Q: How does a binder cover a hydrophobic patch bordered by acidic side chains? It has to bury the nonpolar surface while leaving the carboxylates either water or a polar partner. The site lies on the CRISPR system Cms protein Csm2 from Chloroflexota, and the binder is a 67-residue minibinder.

The target sequence is: MAKPGTSPTGASKGSPPAAGANPSQERQAIFQIIQNGDYATLVERAEQLGRELAAQRLTTSQIRNVFGEVKRLQMRFDANRLRMLKPKLAYMGARAGTGGQKLREVLTSAVDAVFSGNPTEQETLQRFQRMVDFFEAILAYHKAFGGRDR

The starting binder is: DKELSEKQRERIKRFLKVMLGKFLEEIGSTPEEVLEVIRERLKGNPKLRKAFEEIAKEILEELEEEQ

This is the structural model for those sequences.
Amino acid sequence: MAKPGTSPTGASKGSPPAAGANPSQERQAIFQIIQNGDYATLVERAEQLGRELAAQRLTTSQIRNVFGEVKRLQMRFDANRLRMLKPKLAYMGARAGTGGQKLREVLTSAVDAVFSGNPTEQETLQRFQRMVDFFEAILAYHKAFGGRDR
Amino acid sequence: DKELSEKQRERIKRFLKVMLGKFLEEIGSTPEEVLEVIRERLKGNPKLRKAFEEIAKEILEELEEEQ
Repeated sequence: MAKPGTSPTGASKGSPPAAGANPSQERQAIFQIIQNGDYATLVERAEQLGRELAAQRLTTSQIRNVFGEVKRLQMRFDANRLRMLKPKLAYMGARAGTGGQKLREVLTSAVDAVFSGNPTEQETLQRFQRMVDFFEAILAYHKAFGGRDR
Repeated sequence: DKELSEKQRERIKRFLKVMLGKFLEEIGSTPEEVLEVIRERLKGNPKLRKAFEEIAKEILEELEEEQ
């Protein structure tokens, strides 16, 4: 009743709330990537997400402000500016439909993974570098699967 | 620790082609600098590091043959 005609009724118990709708498992995978440097999971999840975002027609320009801020932080890291990325992600998600909400959830989890567990300054920077690698991979796969600039 | 499947290796190679191209063309890194980034990023996982490094060297060699 609250959606534009995509859900089949009568899916028994597996009525999926949304594709990829186990946020705990996705969040745990992101924590594995960011905190433990699990680059095999990084590559796998970035490909899955890039394909999904391209299929949902999220454009490169809709995510460019976020990636631009990440690149500026790469040049001069500032933990408080990275924390402030979360409200920017919420704003973007509100304006970019289902794909924007998905990207927001993923990137919010990545920021949380950077700061969780009282990391040292060096650990925080290392985790941020993995977050950058993950974002770059997502964008690269998005383009590879037909993602548009506009 | 399992051997990487052919599908996993192809996924990794595609990822590395894009990321190496970005480092080489946009940032201006040398091939040796890019290999060092891989070594440092994966130093806590030596088996995965070796696989990534081998695939990266394949890509770099392919790029040089195209020159």

How do they meet?

A: All the structures and outcomes here come from a structure prediction model, with no binding measurements behind them. On binder helix 1, Phe15 lies against target Leu42, Val43, Ala137 and Tyr141, Arg11 and Arg14 pair with target Glu47, and Lys22 pairs with target Glu136. Binder Arg41, Leu42, Leu48 and Phe52 gather around target Tyr39. Each step is compared with the reference, the best design so far.

Q: The first step makes p.Leu42Val in binder helix 2 and p.Leu48Ile in the following loop. What happens?

A: The pair is disfavored by the calculation, so the starting design stays. Both leucines touch target Tyr39, and Leu48 also meets target Ala40. The variant cannot be placed reliably. Beta-branched side chains may fit this surface less well, though either mutation could be responsible.

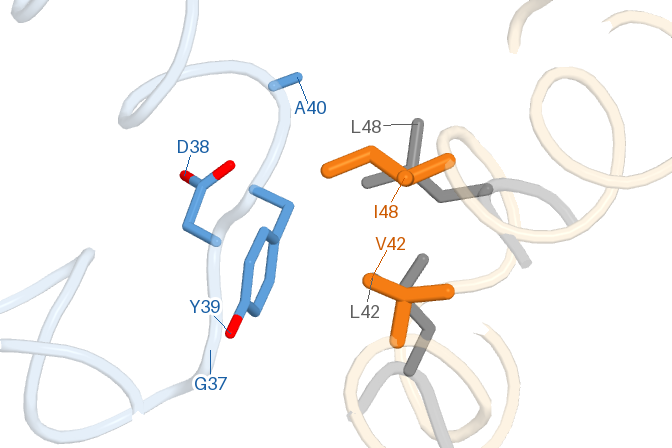
Binder p.Leu42Val and p.Leu48Ile are overlaid on the earlier pose near target Tyr39 and Ala40, with old side chains gray, new ones orange and target residues blue. In every panel, a dashed line is a polar contact in that particular model; a bond that most other predictions lack is treated as absent in the text.

Q: What about p.Phe15Tyr with p.Asn45Tyr?

A: Predicted binding is much stronger, and this becomes the reference. Binder Tyr15 keeps the packing against target Leu42, Val43 and Ala137, though not Tyr141. In the loop, Asn45 has no lasting partner, whereas Tyr45 hydrogen-bonds to the backbone of target Asn36 and rests on Gly37 and Asp38. The wider footprint plausibly helps, but the two mutations share the credit.

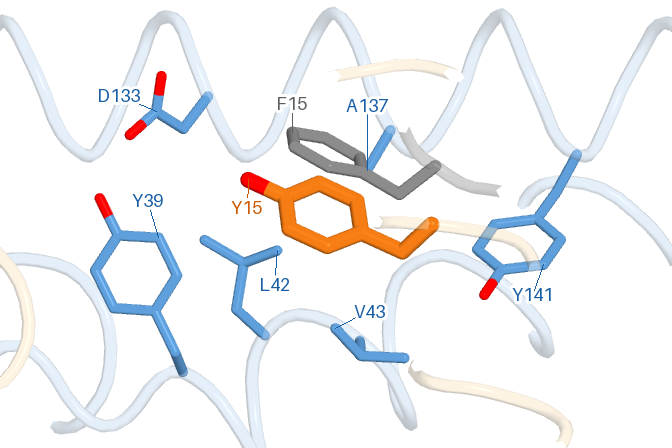
Binder p.Phe15Tyr is shown among target Leu42, Val43, Ala137 and Tyr141.

Q: How do p.Arg11Met and p.Tyr15Glu fare in helix 1?

A: They are strongly disfavored by the calculation and are dropped. No dependable pose emerges. Methionine cannot reproduce the salt bridge from binder Arg11 to target Glu47, and glutamate would bring a charge against target Leu42, Val43 and Ala137, where shedding its water is probably costly.

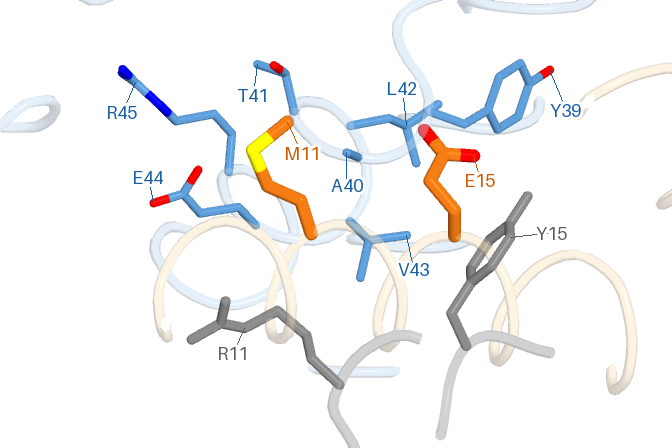
Binder p.Arg11Met and p.Tyr15Glu are overlaid on the earlier pose beside target Leu42, Val43 and Glu44.

Q: And p.Arg41Glu with p.Leu48Gln?

A: That variant is predicted to bind far more weakly, so the reference stands. Binder Arg41 lies along target Tyr39 and Gln129 and pairs with Asp133, while binder Leu48 covers target Tyr39 and Ala40. The new contacts are too uncertain to read. Repulsion between glutamate and target Asp133 is a reasonable guess, but the glutamine's part is unresolved.

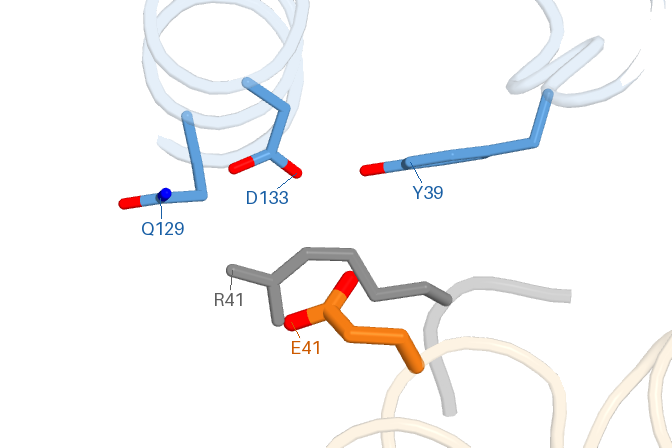
Binder p.Arg41Glu appears with target Tyr39, Gln129 and Asp133.

Q: Suppose p.Tyr15His, p.Tyr45Arg, p.Leu48Ala and p.Phe52His come together?

A: The set is predicted to be very harmful and is discarded. The original residues cover much of the target from Asn36 to Val43. Their replacements are smaller or more polar, so lost hydrophobic packing is a likely cause, although there is no trustworthy pose to check.

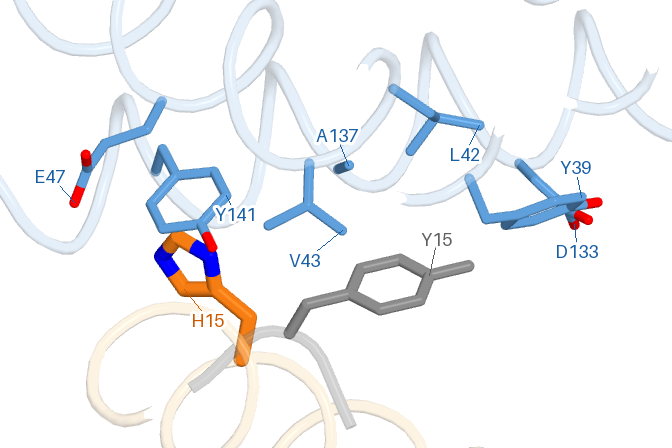
Binder p.Tyr15His is overlaid on the earlier pose near target Leu42, Val43 and Ala137.

Q: What comes of p.Val18Leu with p.Leu48Gln?

A: This design is predicted to bind more tightly, and both mutations carry forward. In helix 1, Val18 touches target Ala140, and the longer Leu18 also reaches target Tyr141. Binder Gln48 trades leucine's packing on target Tyr39 for hydrogen bonds to Asp38 and the backbone of Tyr39 and Ala40, partners well suited to an amide. The gain comes even though binder Arg11 loses its salt bridge. It also suggests that p.Arg41Glu is the main liability in the earlier pairing with Gln48.

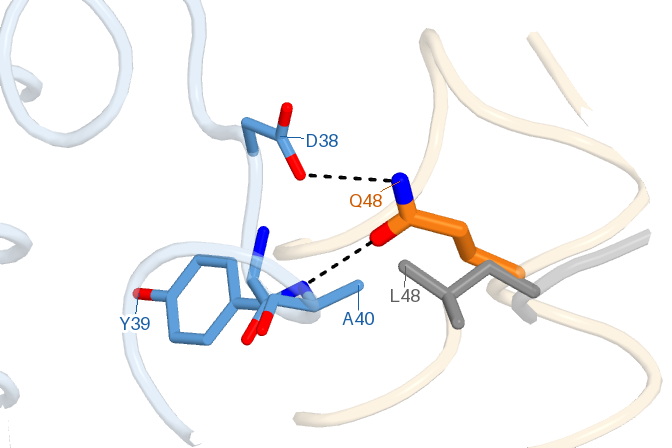
Binder p.Leu48Gln is drawn beside target Asp38, Tyr39 and Ala40.

Q: The next step combines p.Tyr15Arg, p.Arg41Lys, p.Leu42Phe and p.Phe52His in the binder. What is the result?

A: Predicted binding is much weaker, and none is kept. In the reference, binder Arg41, Leu42 and Phe52 all touch target Tyr39, and binder Tyr15 occupies the hydrophobic patch. The variant has no reliable placement. A charge on that patch and a reshaped cluster around target Tyr39 could both contribute.

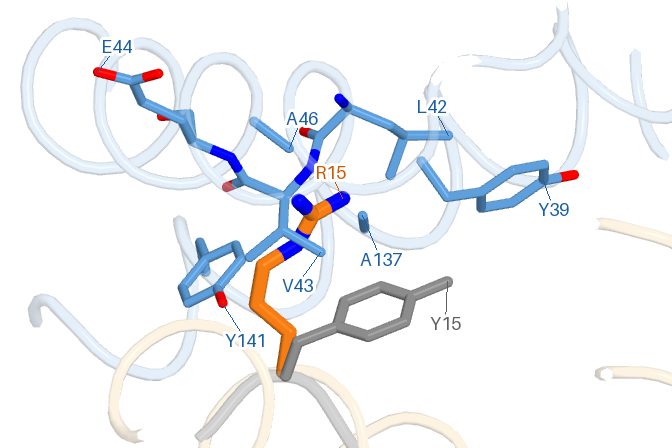
Binder p.Tyr15Arg is overlaid on the earlier pose among target Leu42, Val43, Ala137 and Tyr141.

Q: What about p.Tyr15Phe with p.Lys22Phe?

A: The calculation strongly disfavors them, leaving the reference in place. Binder Phe15 still meets target Val43, Ala137 and Tyr141, but loses target Leu42. Binder Phe22 gives up lysine's salt bridge to target Glu136 and finds no steady partner. The bridge from binder Arg14 to target Glu47 also disappears, so the cost cannot be assigned to the missing hydroxyl alone.

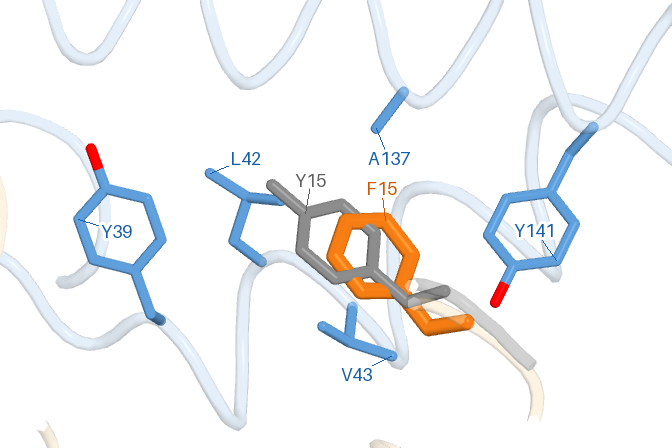
Binder p.Tyr15Phe is shown with target Leu42, Val43, Ala137 and Tyr141.

Q: How do p.Arg41Ile and p.Tyr45Asn compare with the reference?

A: They are predicted to be very harmful and are set aside. Binder Ile41 still touches target Tyr39, but lacks arginine's hydrogen bond to it and the salt bridge to Asp133. Binder Asn45 only grazes target Gly37 and Asp38, without tyrosine's hydrogen bonds to target Gln32 and the Asn36 backbone. Both replacements appear to lack the reach of the originals.

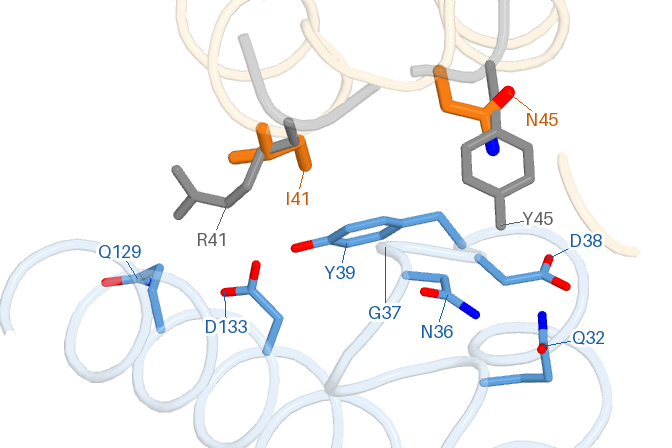
Binder p.Arg41Ile and p.Tyr45Asn appear near target Asn36, Asp38, Tyr39 and Asp133.

Q: And p.Tyr45His with p.Phe52Gln?

A: This variant is predicted to bind much more weakly, so the reference holds. Histidine may not match binder Tyr45's reach to target Gln32 and Asn36, and glutamine puts a polar group where binder Phe52 covers target Tyr39 and Val43. Without a credible pose, both remain inferences.

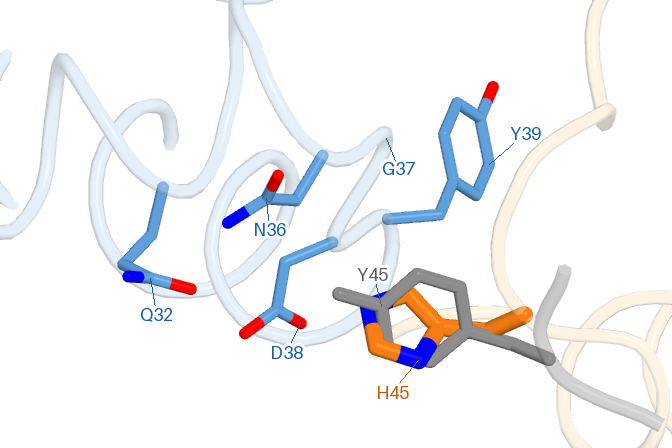
Binder p.Tyr45His is drawn with target Gln32, Asn36, Gly37 and Asp38.

Q: What does p.Phe52Leu do alone, in helix 3?

A: It is predicted to be helpful and joins the reference. Binder Leu52 keeps target Tyr39 but releases Val43, and the pose shifts. Binder Arg11 now meets target Val43 and regains Glu47, and binder Ile12 reaches target Tyr39, although some contacts go, including binder Lys22's salt bridge. A smaller side chain that remains hydrophobic may let helix 1 settle better.

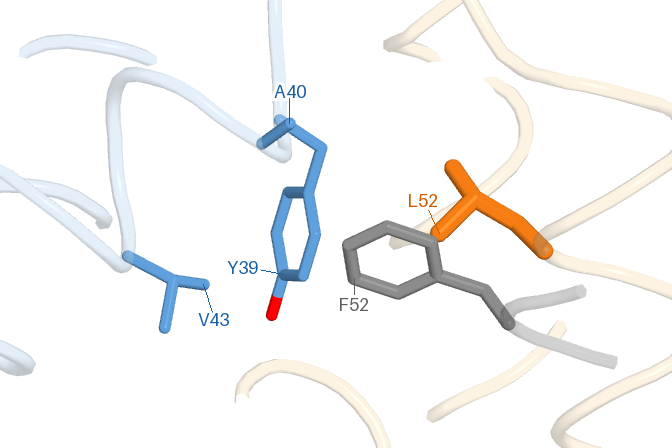
Binder p.Phe52Leu is shown beside target Tyr39, Ala40 and Val43.

Q: What happens with p.Arg11Gly?

A: It is predicted to be harmless but brings no clear gain, so arginine stays. Binder Arg11 lies against target Val43 and Glu44 and pairs with Glu47, whereas glycine merely brushes target Val43 and Tyr141. A new hydrogen bond from binder Gln8 to target Glu44 may compensate, or the salt bridge may contribute little.

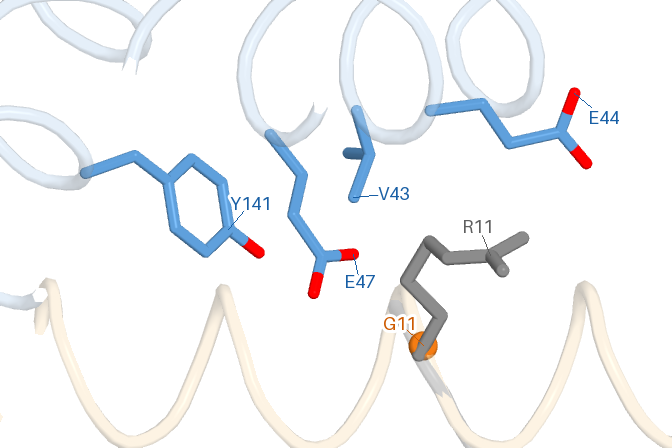
Binder p.Arg11Gly appears with target Val43, Glu44, Glu47 and Tyr141.

Q: And p.Ile12Val with p.Ile55Val?

A: Predicted binding is about the same, and neither carries forward. In helix 1, Val12 keeps target Tyr39 but loses isoleucine's contacts with Ala40 and Val43, while binder Gln8 picks up target Ala40. Position 55, in helix 3, has no persistent target contact with either side chain.

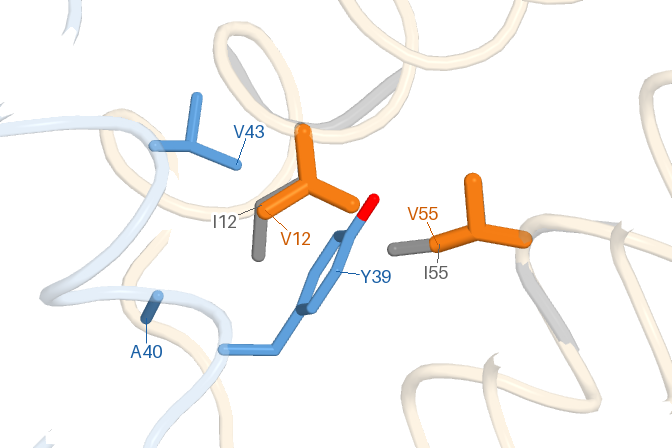
Binder p.Ile12Val and p.Ile55Val are shown with target Tyr39, Ala40 and Val43.

Q: What if p.Ile12Val comes with p.Met19Leu, p.Phe23Leu and p.Gly44Asn?

A: The combination is favored by the calculation and becomes the reference. Here Val12 keeps isoleucine's contacts. Binder Met19 only skims target Tyr39, but Leu19 packs against target Glu136, which binder Leu23 also brushes where phenylalanine has no steady contact. In helix 2, Asn44 retains glycine's backbone hydrogen bond to target Arg130 and adds one to the Gln126 backbone. Binder Lys22 regains target Glu136, while binder Arg41 loses target Asp133. No single mutation can be credited.

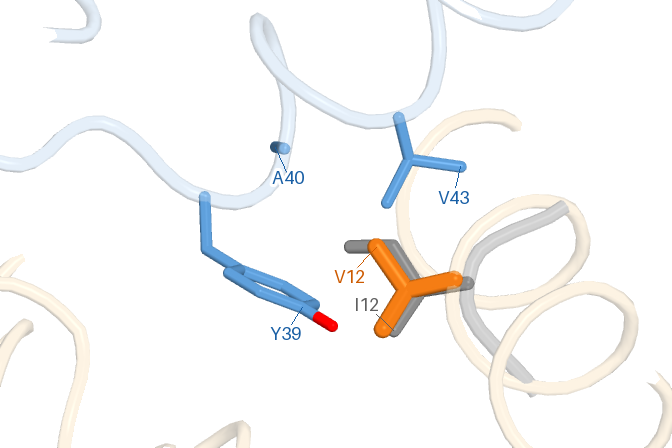
Binder p.Ile12Val is drawn against target Tyr39, Ala40 and Val43.

Q: How about p.Arg11Trp with p.Arg41Phe?

A: Predicted binding is far weaker, so both arginines stay. Aromatic rings cannot replace their salt bridges, from binder Arg11 to target Glu47 and from binder Arg41, now, to target Glu136. The variant's placement is uncertain. Since glycine is tolerated at position 11, tryptophan's bulk or the loss of Arg41 seems a likelier cause than the loss of Arg11's charge.

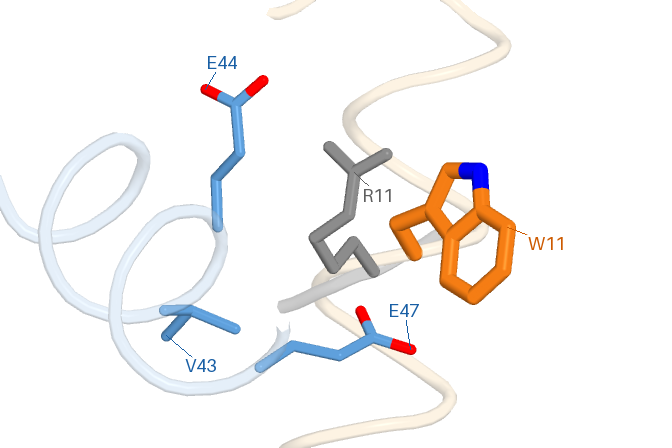
Binder p.Arg11Trp is overlaid on the earlier pose near target Val43, Glu44 and Glu47.

Q: What does p.Tyr15Met do by itself?

A: It is predicted to be harmful, and tyrosine is retained. Binder Met15 reaches target Val43, Ala137 and Tyr141 but loses Tyr39, and binder Arg11 and Val12 both lose target Val43. A flexible chain seems to support the surrounding packing less well than the tyrosine ring.

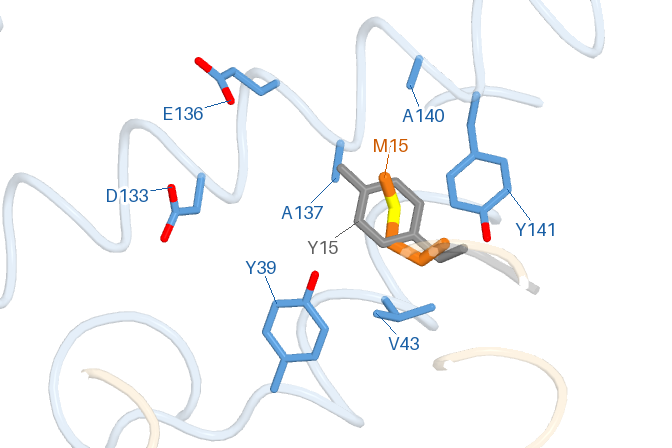
Binder p.Tyr15Met appears among target Tyr39, Val43, Ala137 and Tyr141.

Q: Which design comes out best overall?

A: It carries p.Ile12Val, p.Phe15Tyr, p.Val18Leu, p.Met19Leu, p.Phe23Leu, p.Gly44Asn, p.Asn45Tyr, p.Leu48Gln and p.Phe52Leu. It is predicted to bind far more tightly than the start, and its interface is modelled with confidence.

Its sequence is: DKELSEKQRERVKRYLKLLLGKLLEEIGSTPEEVLEVIRERLKNYPKQRKALEEIAKEILEELEEEQ

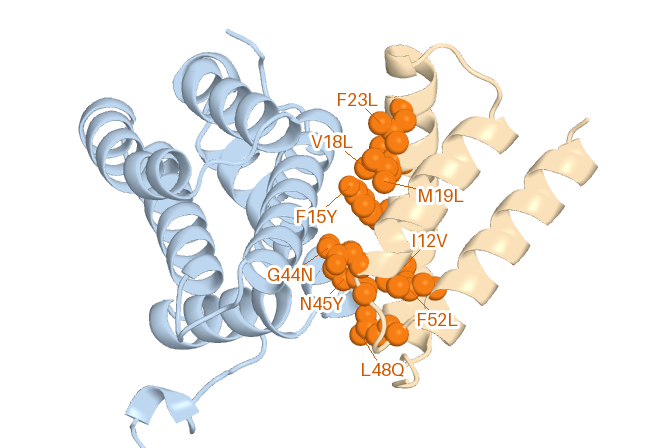
The whole final complex shows the target in pale blue and the binder in pale orange, with side chains that differ from the start as orange spheres.

Q: So what does this target want from a binder?

A: The predictions favor a hydrophobic center, with binder Tyr15 across target Tyr39, Val43, Ala137 and Tyr141, supported by aliphatic side chains at binder positions 12, 16, 18, 42 and 52. Single mutations support tyrosine over methionine at 15 and leucine over phenylalanine at 52.

At the rim, they favor hydrogen bond donors and positive charges. In the best design, binder Tyr45 bonds to target Asp133, binder Gln48 to target Asp38 and nearby backbone, and binder Asn44 to the target Gln126 backbone, while binder Lys22 and Arg41 pair with target Glu136. Binder Arg11 appears dispensable.

The predictions argue against a charge at binder position 15, polar residues at 52, and replacing Arg41 or Tyr45, although each of those warnings rests on mutations made in combination.